# Mutational analysis of a minibinder for an ACT domain-containing protein

The target is an ACT domain-containing protein from the Terrabacteria group, possibly represented here by a single domain.

Target sequence: MNVKQLSVFIENKAGRMSEITEALGAAGVNIRGFSVSDTADYGIVRLIVDDPVKGHAVLSDAGFTVKESEVICLDLPDRPGGLAGVLKIVSDAGVNIEYVYSLISTYVVINVADIDRAVSLLKDQPVVLVSQEEIAGI

Starting minibinder sequence: MHPIAQFIKELFELYEVAERIEAKITIAERLLENVEFAKGFRLSEEDKRMLREIERIVEEFLRRQ

Here is the predicted structure of the unmutated complex.
Amino acid sequence: MNVKQLSVFIENKAGRMSEITEALGAAGVNIRGFSVSDTADYGIVRLIVDDPVKGHAVLSDAGFTVKESEVICLDLPDRPGGLAGVLKIVSDAGVNIEYVYSLISTYVVINVADIDRAVSLLKDQPVVLVSQEEIAGI
Amino acid sequence: MHPIAQFIKELFELYEVAERIEAKITIAERLLENVEFAKGFRLSEEDKRMLREIERIVEEFLRRQ
């Protein structure tokens, strides 16, 4: 299954990140990685979790606005230049990367406009695609 | 896509799924702020088209509130 990202709108950021992490932890949901895109007063938290269905429900029930989307997760060589090499393969395959962030382990997430097309272009490339099931089982 | 356009796109996706009216109004207001801010950048025609459509949708929503 393709990897699910939870995007969460946050406002008045003092303590809101702590609320998100506490709610997920209390529900037994592990955060595998995150990224924050923000201004001074508000922003968007992007989350990869082991159980995105449960994570989504928990955060929605806590009053957060949450959007699910699909992203691509790649496993990198753990060496100098590993990320650069993988990103070059992705770009040369014709996949336009909208944003990138790291997870735990050697995993990286990329966001693309057309997930099915990107997966099709990458499946025959020398890169390692990581599934949501693999994310869940770390 | 320019980073400001990407941020606006993601914020609009949150607007689309917002169920509580207060949250939807807040996100809509933030969208208009960011669309105005984005006019200060040199954007592709594709990015500009997306931002104009978002602006139109959000302005109409806010007028009804």

All structures and binding outcomes described here come from computation rather than measurement.

1. The first trial combines F7Y and T26N, and the variant is expected to be a weaker binder than the starting design, which remains the baseline. In the binder's first helix, Tyr7 rests on target Ser37, Tyr42 and Ile44, as Phe7 does. In the second helix, Asn26 keeps the threonine's contact with target Phe9 and adds a hydrogen bond to target Glu11. However, binder Arg30 loses its salt bridge to that glutamate, and binder Glu10 leaves target Tyr99 for Ser7 and Ile44. The new hydrogen bond may be a poor exchange for the salt bridge, but the effects of the two mutations cannot be separated.

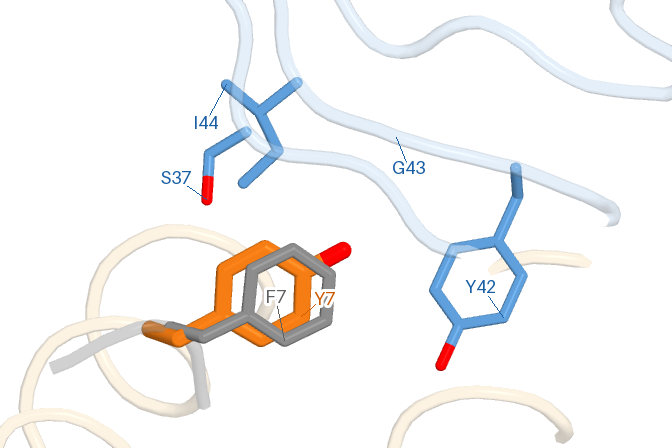
F7Y beside target Ser37, Tyr42, Gly43 and Ile44, with the old side chain in gray, the new one in orange and the target's residues in blue. Throughout, dashed lines are the polar contacts of just the one model drawn; the text goes by what most predictions agree on, which may be fewer bonds.

2. L11D is expected to give a much weaker binder. Leu11, in the binder's first helix, lies against Phe9 and Ile44 on the target's strands, whereas the aspartate variant cannot be placed on the target with confidence. The likely cause is that a short, charged side chain gives up hydrophobic contact and is costly to remove from water.

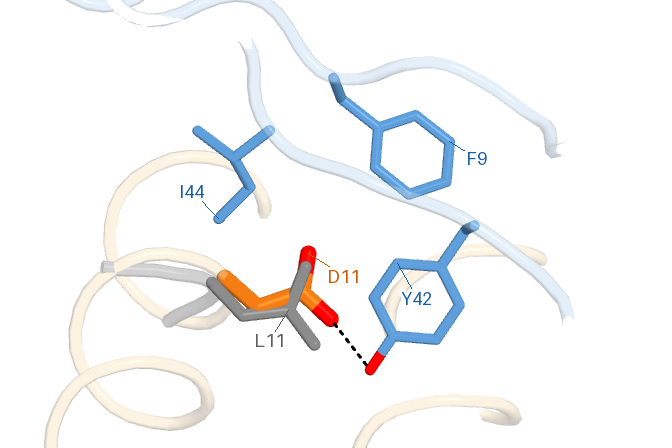
L11D with target Phe9, Tyr42 and Ile44.

3. With L11Q, the design is again expected to be a far weaker binder than the baseline. No reliable complex is obtained, although glutamine is neutral and longer than aspartate. Charge alone therefore seems not to explain the previous result: a polar amide also appears unsuited to the nonpolar surface that Leu11 finds at target Phe9 and Ile44.

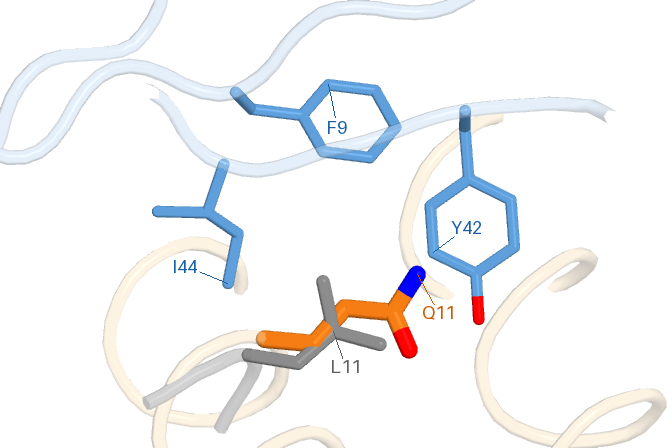
L11Q shown against target Phe9, Tyr42 and Ile44.

4. Introducing L14E and R30A together yields what is expected to be a much weaker binder. In the baseline, Leu14 of the first helix nestles among target Val8, Phe9, Ile44, Thr65 and Val66, while Arg30 of the second pairs with target Glu11 and leans on Tyr42. The variant has no dependable binding position. Either placing a charge in a largely nonpolar site or removing the salt bridge could be damaging, and this trial does not apportion the loss.

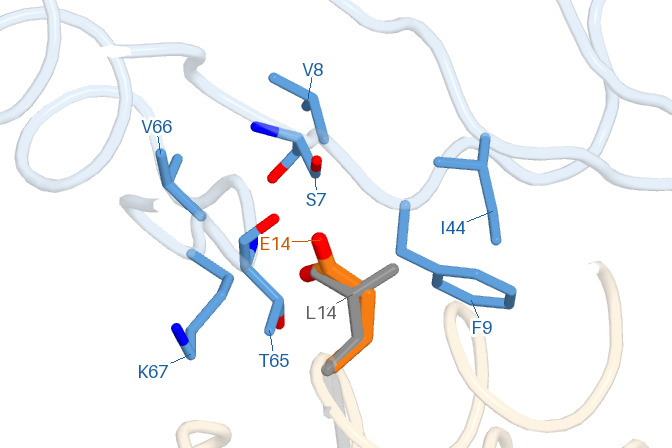
L14E, with the variant superimposed on the earlier design's pose, among target Val8, Phe9, Ile44, Thr65 and Val66.

5. The L11F variant is expected to be a weaker binder, though by less than the polar variants at this position. Phe11 preserves the leucine's contacts with target Phe9 and Ile44 and also reaches Tyr42. Hydrophobic character thus seems sufficient to keep the binder in place, but the rigid ring may fit less well than the branched leucine despite its added contact. Leu11 is retained.

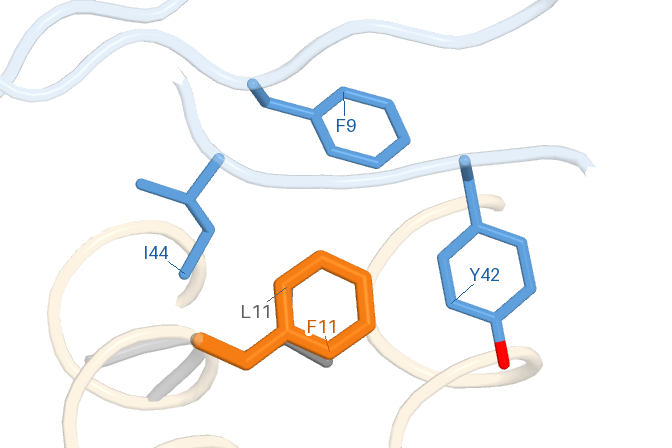
L11F near target Phe9, Tyr42 and Ile44.

6. N34Q produces a design that is expected to be a stronger binder. Asn34, in the binder's second helix, forms a hydrogen bond with target Tyr42; glutamine keeps this bond and also packs against the tyrosine, plausibly because its extra methylene group extends its reach. Elsewhere, binder Glu33 gains a hydrogen bond to Tyr42 and binder Phe7 comes against target Gly43, while binder Glu10 no longer packs on target Tyr99. The N34Q design becomes the baseline.

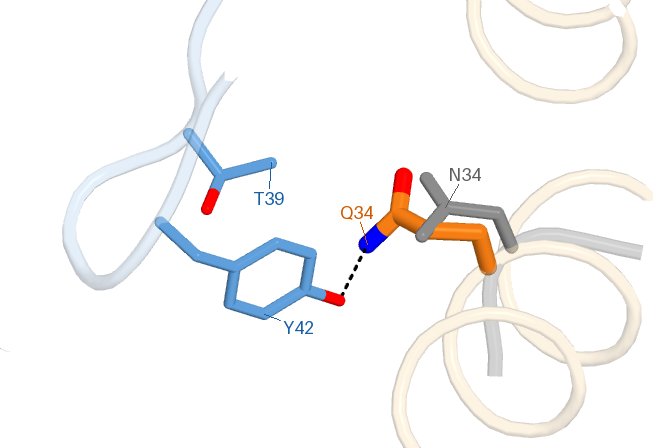
N34Q with target Thr39 and Tyr42.

7. E13P and Q34F together are expected to make the design a far weaker binder. Baseline Glu13 lies against target Lys67 and Gln34 hydrogen-bonds to target Tyr42, but the model cannot settle on a bound arrangement for the variant. Proline lacks a backbone amide hydrogen and may distort the first helix, while phenylalanine cannot reproduce the glutamine's side-chain hydrogen bond. Either or both could be responsible.

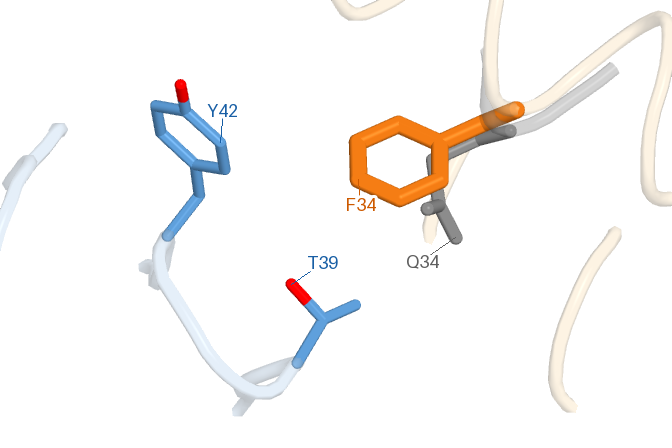
Q34F alongside target Thr39 and Tyr42.

8. The pair K9Q and R20H is expected to give a weaker binder than the baseline. Lys9, in the binder's first helix, forms a salt bridge with target Glu98, and Arg20, in the following loop, hydrogen-bonds to the backbone of target Ser60 and touches Gly63. Neither replacement maintains a contact. Binder Phe7 also loses target Thr39 and Gly43, and binder Glu33 its bond to Tyr42, although binder Glu10 gains target Ser7 and Ile44. Long, positive side chains appear useful here, but their individual contributions are unresolved.

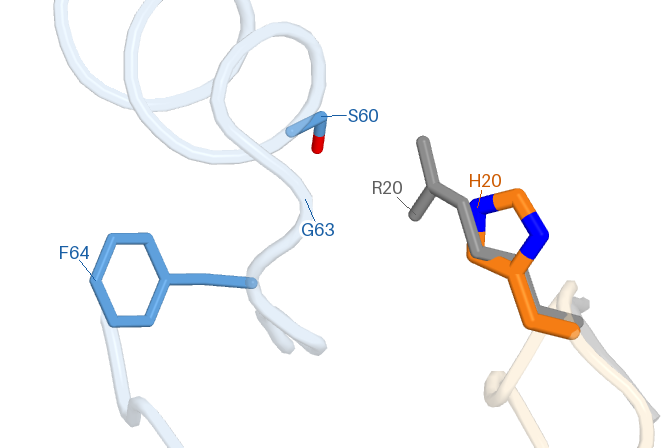
R20H near target Ser60, Gly63 and Phe64.

9. A28G leaves the design expected to bind about as well as the baseline. Neither alanine nor glycine at this position in the second helix has a lasting contact with the target. Glycine generally destabilizes helices, but no such cost is evident in the prediction. The baseline keeps Ala28.

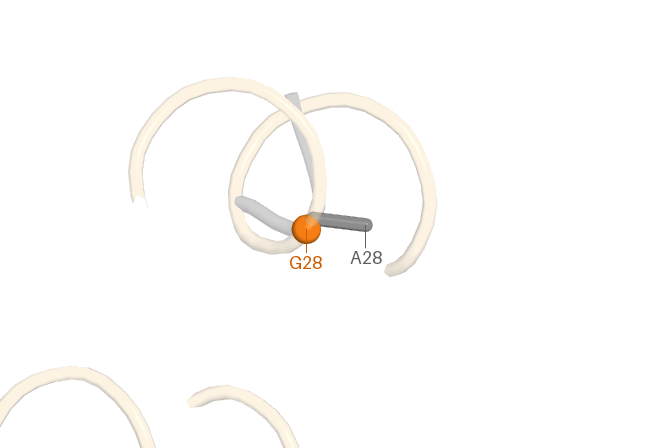
A28G, with no target residue close enough to be drawn.

10. For I21P, predicted binding is essentially unchanged. Neither side chain engages the target, although binder Glu10 regains its packing on target Tyr99 and binder Arg20 acquires a hydrogen bond to the backbone of target Gly63. Position 21 lies at the start of the second helix, where proline is usually easier to accommodate than in mid-helix. The mutation is not carried forward.

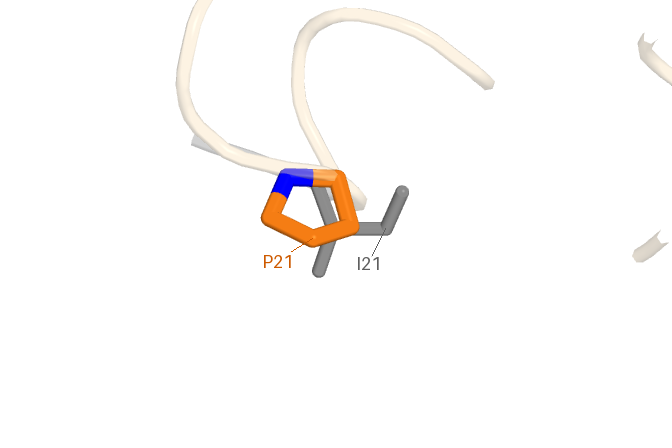
I21P, which has no target residue within drawing range.

11. E46S is expected to make neither a stronger nor a weaker binder. The position belongs to the binder's third helix and is out of steady contact with the target before and after mutation, which probably explains why removing its charge matters little. The baseline is still the N34Q design.

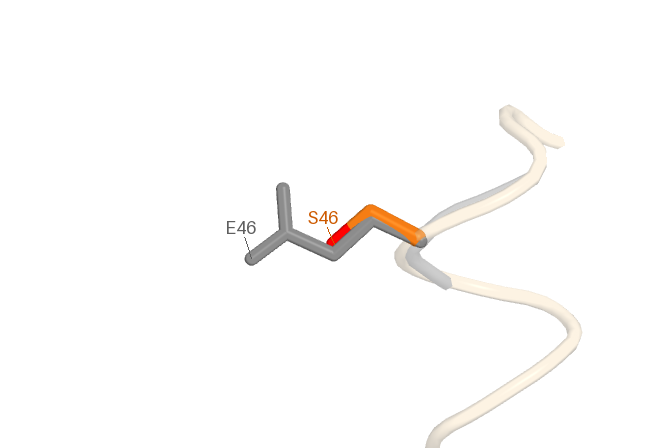
E46S, shown without target residues because none lies close enough.

12. A much weaker binder is expected from L14K. Baseline Leu14 is surrounded by target Phe9, Ile44, Thr65 and Val66, and with lysine there is no trustworthy model of the complex. Unlike trial 4, this trial isolates position 14. Since the variants carrying either a negative or a positive charge here both lose a defined binding position, the site probably requires a nonpolar side chain.

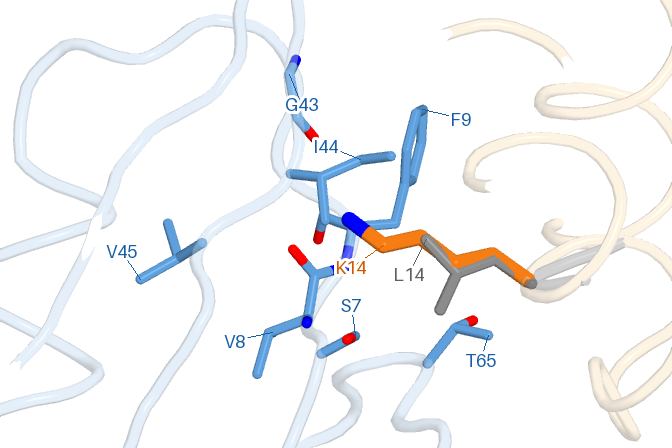
L14K, with the variant superimposed on the earlier design's pose, near target Val8, Phe9, Ile44 and Thr65.

13. The R30D design is expected to be a weaker binder. Baseline Arg30 forms a salt bridge with target Glu11 and both packs on target Tyr42 and makes a backbone hydrogen bond with it; aspartate retains only the packing. Binder Phe7 loses target Tyr42 and Gly43, and binder Glu33 loses its bond to Tyr42 and approaches the like-charged target Asp41. New contacts from binder Arg20 to target Gly63 and from binder Thr26 to Tyr42 do not compensate. This acidic part of the target appears to prefer a positive partner.

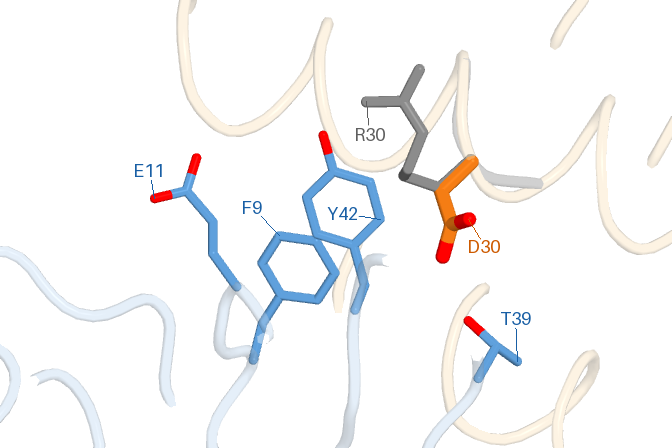
R30D with target Phe9, Glu11, Thr39 and Tyr42.

14. F7W is expected to result in a far weaker binder. Trp7 keeps the phenylalanine's contacts with target Ser37, Tyr42, Gly43 and Ile44 but loses Thr39. Binder Lys9 loses its salt bridge to target Glu98 and binder Glu33 its hydrogen bond to Tyr42, while binder Glu10 gains contact with Ile44. The bulkier indole may shift the binder enough to disturb these polar interactions, although the contacts only partly account for so large a decline.

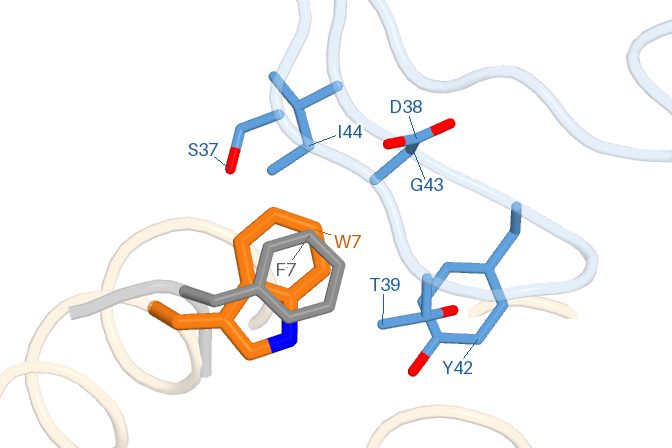
F7W among target Ser37, Asp38, Thr39, Tyr42, Gly43 and Ile44.

15. With F41E and D47E combined, the design is expected to be a stronger binder. Position 41 lies in a binder loop and position 47 in the third helix, and neither holds a contact with the target before or after mutation, so the contacts do not explain the gain. An indirect effect is possible, since glutamate suits solvent exposure better than phenylalanine and favors helices more than aspartate, but neither mutation is tested alone. Both join N34Q in the new baseline.

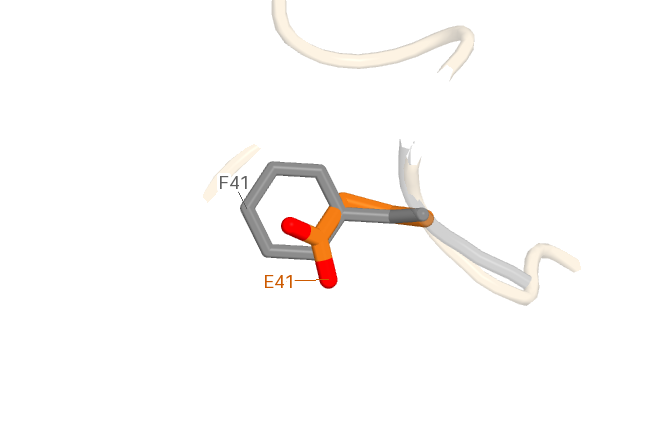
F41E, with no target residue near enough to appear.

16. E33M is expected to give a weaker binder than this baseline. Glu33, in the second helix, hydrogen-bonds to target Tyr42, whereas methionine only grazes that residue, and binder Arg30 also loses its backbone hydrogen bond with the tyrosine. A good hydrogen-bond acceptor seems more useful here than a flexible nonpolar chain, so Glu33 stays.

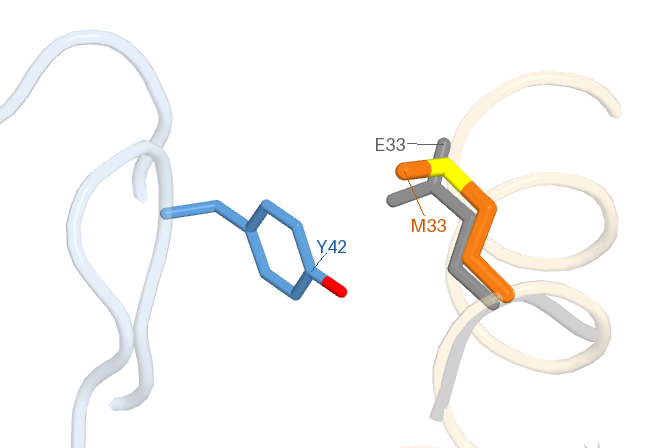
E33M next to target Tyr42.

The best design overall is that of trial 15, carrying N34Q, F41E and D47E. It is expected to be a much stronger binder than the starting design, and its interface is modelled with confidence.

Final sequence: MHPIAQFIKELFELYEVAERIEAKITIAERLLEQVEFAKGERLSEEEKRMLREIERIVEEFLRRQ

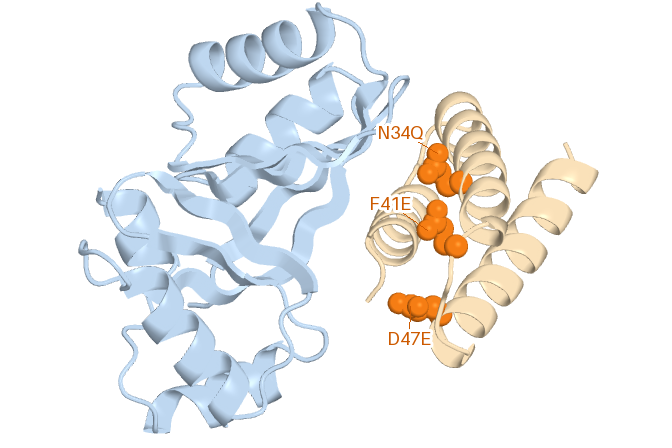
The whole final complex, with the target in pale blue, the binder in pale orange and the side chains that differ from the start as orange spheres.

For this target, the predictions favor a hydrophobic center supplied by the binder's first helix: phenylalanine at position 7 against target Ser37, Thr39, Tyr42, Gly43 and Ile44, leucine at 11 on target Phe9 and Ile44, and leucine at 14 extending to target Thr65 and Val66. They disfavor polar residues at 11, charge at 14, and the bulkier substitutions tried at 7 and 11.

Around this center, the predictions favor polar partners from the second helix: arginine at 30 for target Glu11, and glutamate at 33 and glutamine at 34 for target Tyr42. An acid at 30 and methionine at 33 are best avoided, as, less certainly, are phenylalanine at 34 and proline at 13. The modelled interface also pairs binder Lys9 with target Glu98, binder Glu10 with target Arg46 and binder Arg20 with target Gly63, though none of these is tested in isolation. Away from the interface, binder positions 21, 28 and 46 tolerate the mutations tried, and glutamates at 41 and 47 are favored as a pair.